# Reading a minibinder's interface with YtrA

The target is the HTH-type transcriptional repressor YtrA from Bacillota.

Target sequence: MFEFNDESPIYIQIANTIEDGILNGIYEEEEQVPSTTEISVTYKINPATVGRGYNLLVGENIIYKKRGVGMFVCSGAKEKLKEKRRATFFDNYVFKLIEEGKRLGITSDEIIEMIKGGLSNE

Starting minibinder sequence: SSSALALAAELGIPPQEAFLLLFVRRLKYILGIKDPSKMREVAKKYGEEKDPDKVAKALHAAMPESARAQLPEKYLIRWLKREYRRFKEANQ

The predicted pose of the binder on its target:
Amino acid sequence: MFEFNDESPIYIQIANTIEDGILNGIYEEEEQVPSTTEISVTYKINPATVGRGYNLLVGENIIYKKRGVGMFVCSGAKEKLKEKRRATFFDNYVFKLIEEGKRLGITSDEIIEMIKGGLSNE
Amino acid sequence: SSSALALAAELGIPPQEAFLLLFVRRLKYILGIKDPSKMREVAKKYGEEKDPDKVAKALHAAMPESARAQLPEKYLIRWLKREYRRFKEANQ
Repeated sequence: MFEFNDESPIYIQIANTIEDGILNGIYEEEEQVPSTTEISVTYKINPATVGRGYNLLVGENIIYKKRGVGMFVCSGAKEKLKEKRRATFFDNYVFKLIEEGKRLGITSDEIIEMIKGGLSNE
Repeated sequence: SSSALALAAELGIPPQEAFLLLFVRRLKYILGIKDPSKMREVAKKYGEEKDPDKVAKALHAAMPESARAQLPEKYLIRWLKREYRRFKEANQ
């Protein structure tokens, strides 16, 4: 039902989904995010696995629990997430782009022009 | 740029339809939707709908099951209403 991939553990992918929501403005700082129960029921995923993903975010001060209410986005979470994602951006995206380009015989100049085209398009 | 007004002028469509098409594009990217065609149909059908709750509910219903699972309806409604308010304010 939910489209998880094989590249990382499911609890990591759950955490990333919440992070993506914050980075993309679905969840603003101090707004409520889906509960662990909502995610568990919706994705038909073991509650312990969902909880493990959420605990990563709590441990990084990305979300916090309001007792009796639910889970909320911490103030400063978006900037913290930007810093974290920038720190791994090369390894997760640029390096893979470069390596695939080498395999396909795509020159550095061609890659640069593709990037320029994509930026101007949107 | 990709602003809703510029897109509306380019395509000759209502500004709200253009706004919804851009919103569908964001949903496609964020939720990993491969075929957003049903969601684009909603954008066209609801291009002049005054009630953002109706738009959001129709859009959510048009999403694939896996995407609906990722983003429960109430959070899509909250998000769309916020973005729609910003769109309306920018077009005064």

All the structures and binding effects described here are predicted by computation, and none is measured.

## Helix 6 and its surroundings

The binder's Y75, on helix 6, rests against the target's Y27, V33 and P34 and hydrogen-bonds to E38 and the V33 backbone. What does Y75→D do to the starting design, our first reference?

It is predicted to diminish binding, so the reference stands. The variant has no reliable placement on the target. In this design, losing the ring's packing and hydrogen bonds may be the cost.

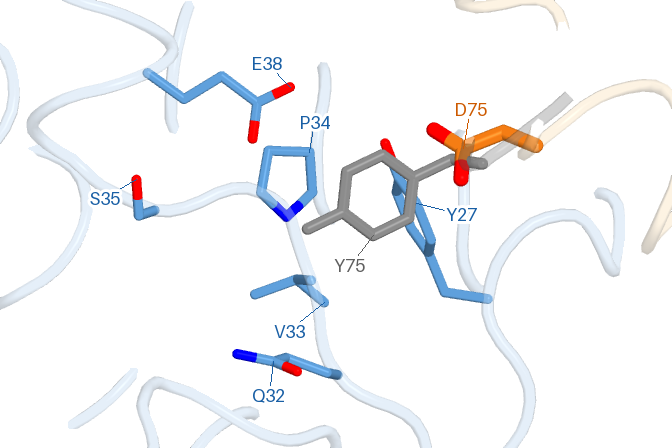
Y75→D near target Y27, V33, P34 and E38, with the old side chain in gray, the new one in orange and target residues in blue. In every panel, a dashed line is a polar contact in that particular model; the description keeps to bonds found in a majority of the models.

Binder R82 lies against target E28, forms salt bridges with E28 and E31, and hydrogen-bonds to the backbone of G25 and I26. What if R82→H is paired with R25→F, at a helix 2 position with no lasting target contact?

The pair is predicted to diminish binding greatly and is set aside. No dependable complex emerges. Histidine, short and mostly neutral, seems a poor partner for two glutamates, though either mutation could be responsible.

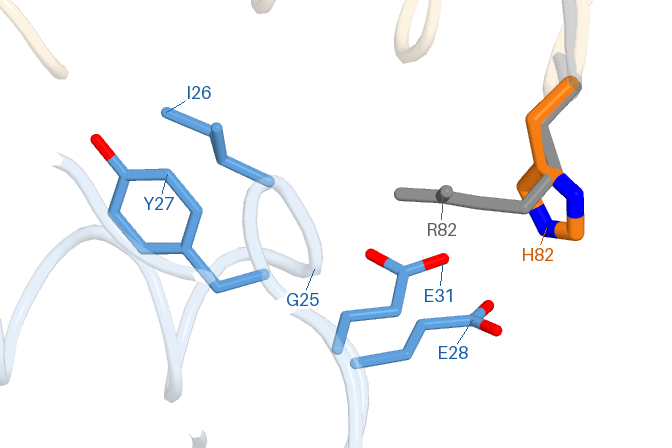
R82→H, overlaid on the reference pose, beside target G25, I26, E28 and E31.

Does R82→H fare differently alongside L71→W, which enlarges a binder loop residue that only grazes target I26 and Y27?

Again predicted binding is sharply diminished, and the binder's position is uncertain. Suspicion falls on the shared histidine, but neither step isolates it.

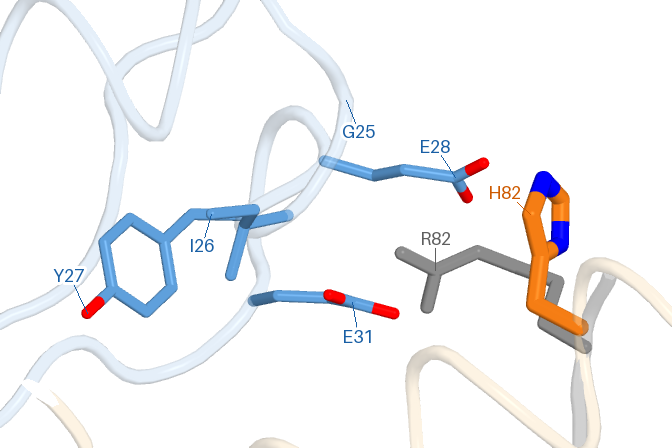
R82→H in this variant, superimposed on the reference pose near target G25, I26, E28 and E31.

What about R82→W alone, offering a broad ring where the binder's arginine meets target E28 and E31?

This single mutation is predicted to diminish binding severely, leaving no convincing pose, so R82 stays. Bulk apparently cannot replace a positive group that reaches both acidic side chains and backbone oxygens.

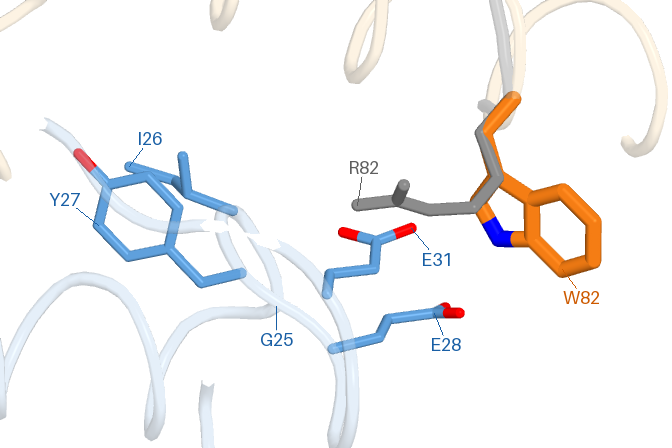
R82→W, laid onto the reference pose, with target G25, I26, E28 and E31.

Elsewhere on the binder, S2 in helix 1 has no steady contact, and E65 in helix 5 just brushes target M1. What follows from S2→A with E65→D?

Predicted binding is essentially unchanged, and the reference is kept. Neither new residue holds a target contact, which suggests that these positions contribute little.

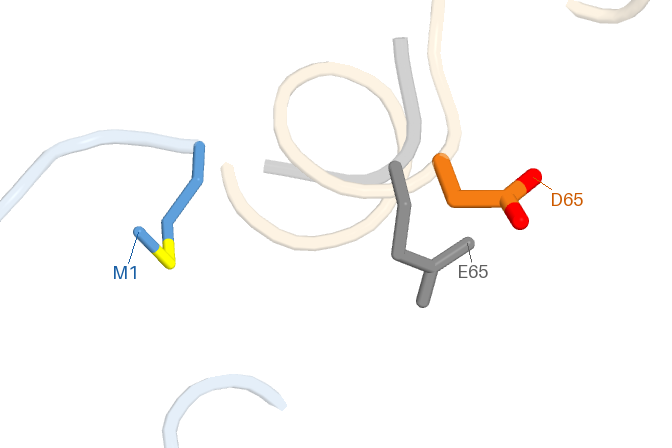
E65→D with target M1.

Back on helix 6, binder R78 lies along target E31, forms a salt bridge with it and hydrogen-bonds to the Q32 backbone. How does R78→V fare?

Valine is predicted to diminish binding greatly and is not kept. The complex cannot be modelled with confidence, plausibly because a short hydrocarbon supplies neither the charge nor the hydrogen bond.

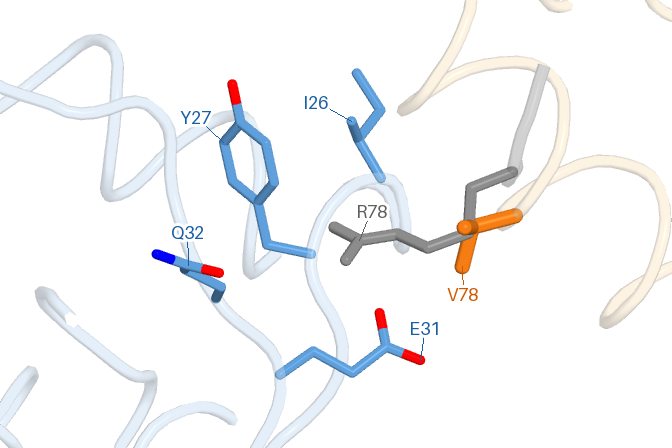
R78→V beside target I26, Y27, E31 and Q32.

## Helix 2, helix 5 and the adjoining loop

Binder Y29, on helix 2, has no consistent target contact, whereas Y75 meets target Y27, V33, P34 and E38. What happens with Y29→R and Y75→L together?

They are predicted to boost binding, and this variant becomes the reference. R29 lightly touches target N24, while L75 keeps the packing against Y27 and P34 without tyrosine's hydrogen bonds. Binder L31 and Q70 gain contact with target M1, and Q70 gives up its packing against F2. The tyrosine's hydrogen bonds thus look dispensable here, though neither mutation can claim the gain alone.

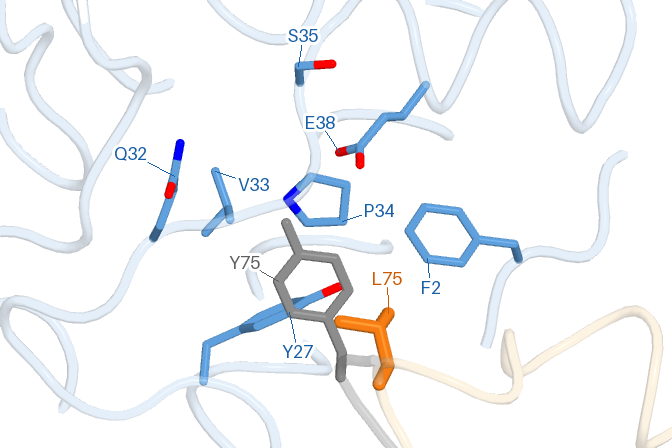
Y75→L among target Y27, V33, P34 and E38.

Binder R26 hydrogen-bonds to the backbone of target N24, and binder R78 engages E31 and Q32. What comes of making both smaller and neutral, with R26→S and R78→N?

Predicted binding is greatly diminished, and both arginines stay. There is no trustworthy pose to inspect, but serine and asparagine probably lack the reach to make the same bonds.

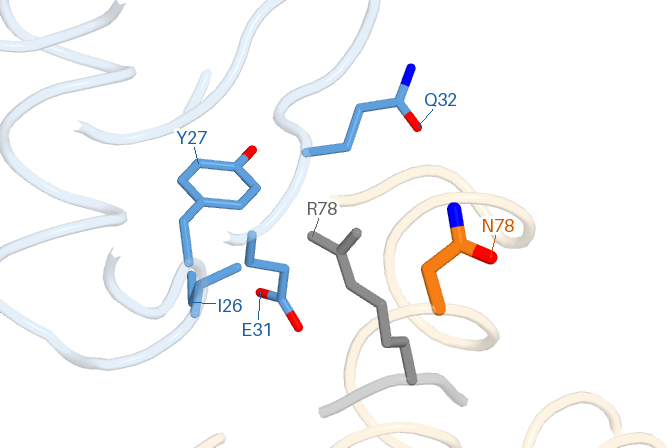
R78→N near target I26, Y27, E31 and Q32.

Binder Q70, on helix 5, nestles against target M1 and E3, hydrogen-bonds to the M1 backbone and pairs backbone to backbone with F2. How does Q70→F do together with R26→H, at the contact with target N24?

This step is predicted to diminish binding heavily and is dropped. The binder finds no clear placement. Phenylalanine has no side-chain amide for hydrogen bonding, and histidine may fall short of N24; either could matter.

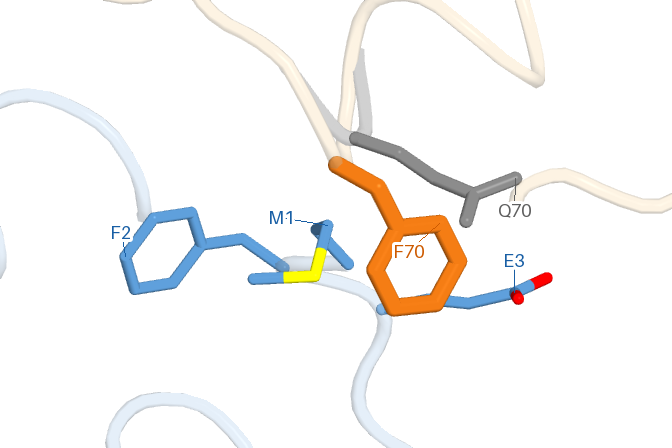
Q70→F, overlaid on the reference pose, beside target M1, F2 and E3.

In the loop before helix 6, binder P72 sits against target F2. What does P72→M bring?

A boost in binding is predicted, and M72 joins the reference. It packs against target E38 and T42, so the longer, flexible side chain probably helps by reaching a target helix that proline does not engage.

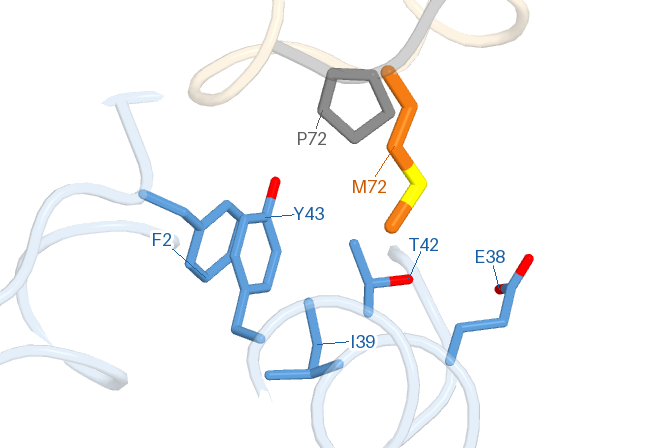
P72→M with target F2, E38, I39, T42 and Y43.

Binder L31 touches target M1, and binder W79, on helix 6, covers G25 and I26. What if each shrinks within its chemical family, through L31→V and W79→Y?

Together they are predicted to diminish binding steeply, so neither is carried forward. No reliable complex results. Thinner nonpolar packing at either site is a possible cause.

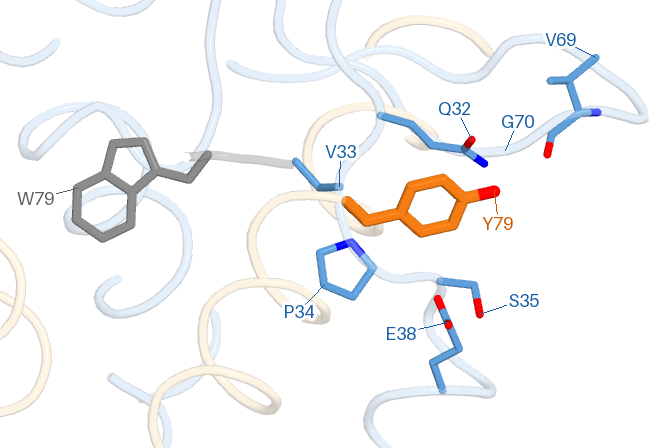
W79→Y, laid onto the reference pose, with target residues including Q32, V33, P34 and E38.

Two binder residues meet target N24: R26 bonds to its backbone, and I30 leans on both it and M1. How do R26→Q and I30→K change things?

The prediction is for much diminished binding, and the reference holds. With the pose uncertain, we can only infer a lost hydrogen bond, or a penalty for placing lysine's charge where a nonpolar side chain packs.

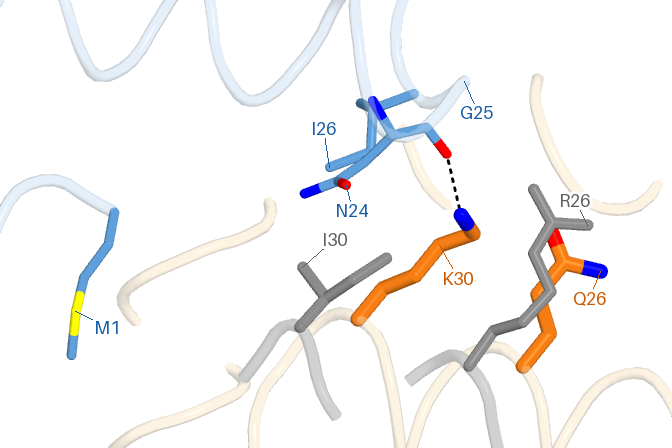
I30→K and R26→Q beside target M1, N24, G25 and I26.

## Around the target's I26, Y27 and Y43

Binder L75 now rests against target Y27. What would you expect of L75→D?

It is predicted to boost binding, and D75 enters the reference. Aspartate still touches Y27, and binder Q70 regains its packing against target F2, but these contacts do not readily explain the gain. In the first step, aspartate is unfavorable in place of tyrosine; here it replaces leucine in a binder carrying R29 and M72. Its value may therefore depend on the surrounding sequence.

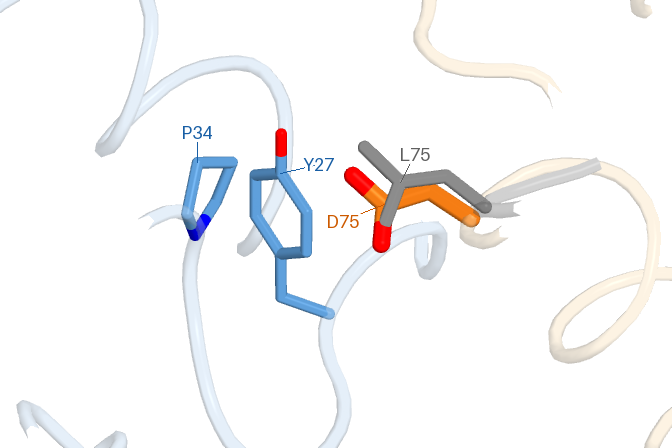
L75→D next to target Y27 and P34.

Binder W79 lies against target I26. How does another hydrophobic residue serve there, with W79→I?

Isoleucine is predicted to diminish binding greatly and is not adopted. It still meets I26, and binder R78 gains a hydrogen bond to that residue's backbone. However, binder L31 loses target M1, and Q70 loses its packing and backbone bond with F2. A branched side chain in place of a flat ring may shift how the whole binder sits.

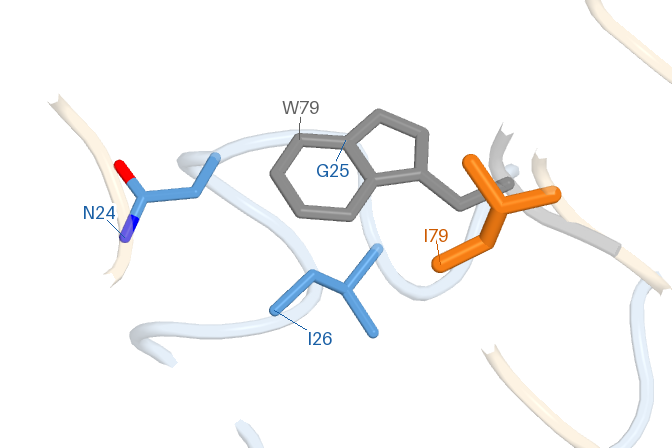
W79→I near target N24, G25 and I26.

Binder A69 hydrogen-bonds through its backbone to target Y43. What happens when A69→F accompanies W79→F, at the contact with target I26?

Binding is predicted to be strongly diminished, leaving the reference in place. F69 keeps the backbone bond and packs against target M1 and Y43, while F79 covers G25 and I26. Yet binder L31 and Q70 both lose M1. Perhaps F69 crowds them out, although this step does not separate the two mutations.

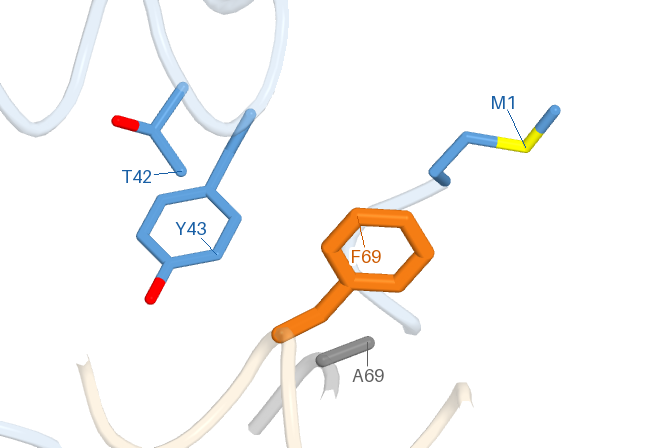
A69→F with target M1, T42 and Y43.

Suppose two packing residues turn polar: binder I30, against target N24, and W79, against I26. What do I30→N and W79→E do?

They are predicted to diminish binding drastically and are discarded. The variant has no credible pose. A carboxylate seems ill suited to nonpolar I26, and the asparagine may add to the cost.

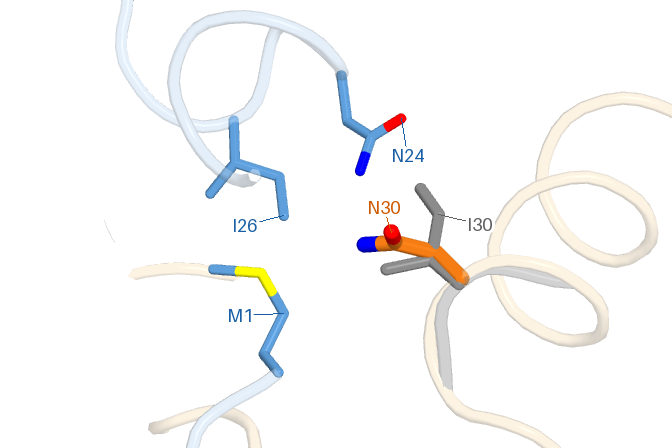
I30→N, superimposed on the reference pose, near target M1, N24 and I26.

Binder Q70 holds target M1, F2 and E3, while R78 engages E31 and Q32. What if Q70→K adds a positive charge at one site as R78→A removes one at the other?

The exchange is predicted to diminish binding by a wide margin and is not retained. The binder cannot be placed reliably. Its net charge is unchanged, which suggests that the particular contacts of these side chains matter more.

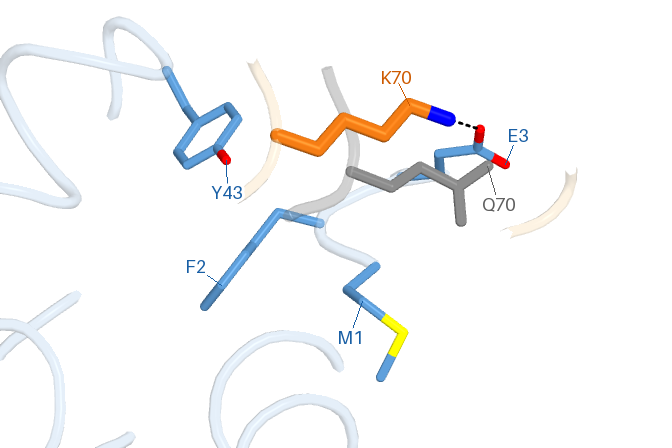
Q70→K beside target M1, F2, E3 and Y43.

In the current reference, binder M72 touches target P34 and E38, and W79 touches I26. How do M72→F and W79→F work out together?

This pair is predicted to boost binding, and both mutations enter the reference. F72 settles among target F2, P34, E38, I39, T42 and Y43, while F79 covers G25 and I26. The ring at 72 plausibly fills a largely nonpolar patch better than methionine, though neither mutation is tested alone.

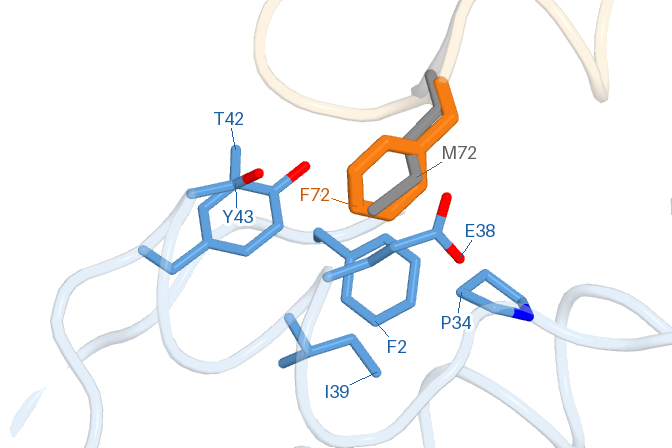
M72→F among target F2, P34, E38, I39, T42 and Y43.

## The whole interface

The best design overall carries Y29→R, P72→F, Y75→D and W79→F, which together are predicted to boost binding greatly over the start.

Final minibinder sequence: SSSALALAAELGIPPQEAFLLLFVRRLKRILGIKDPSKMREVAKKYGEEKDPDKVAKALHAAMPESARAQLFEKDLIRFLKREYRRFKEANQ

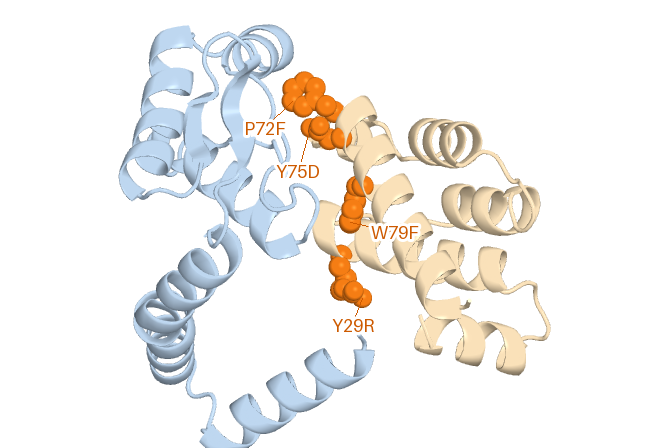
The final complex, with the target in pale blue, the binder in pale orange and side chains that differ from the start as orange spheres.

What does YtrA want from a binder? The predictions favor arginines at binder positions 78 and 82, facing target E28, E31 and nearby backbone. They favor a large nonpolar side chain at 72, against the target helix bearing I39 and Y43, and tryptophan or phenylalanine at 79, over I26.

They also support keeping binder R26 and I30 by target N24, and L31, A69 and Q70 around the target's N-terminus and Y43, though that evidence comes only from paired mutations. Binder R29, also never isolated, forms a salt bridge with target E122 in the final model. Aspartate at 75 is favored only in the later setting.

The predictions argue against replacing R78 or R82, against isoleucine and probably charge at 79, and against adding packing at the expense of the binder's hold on target M1 and F2.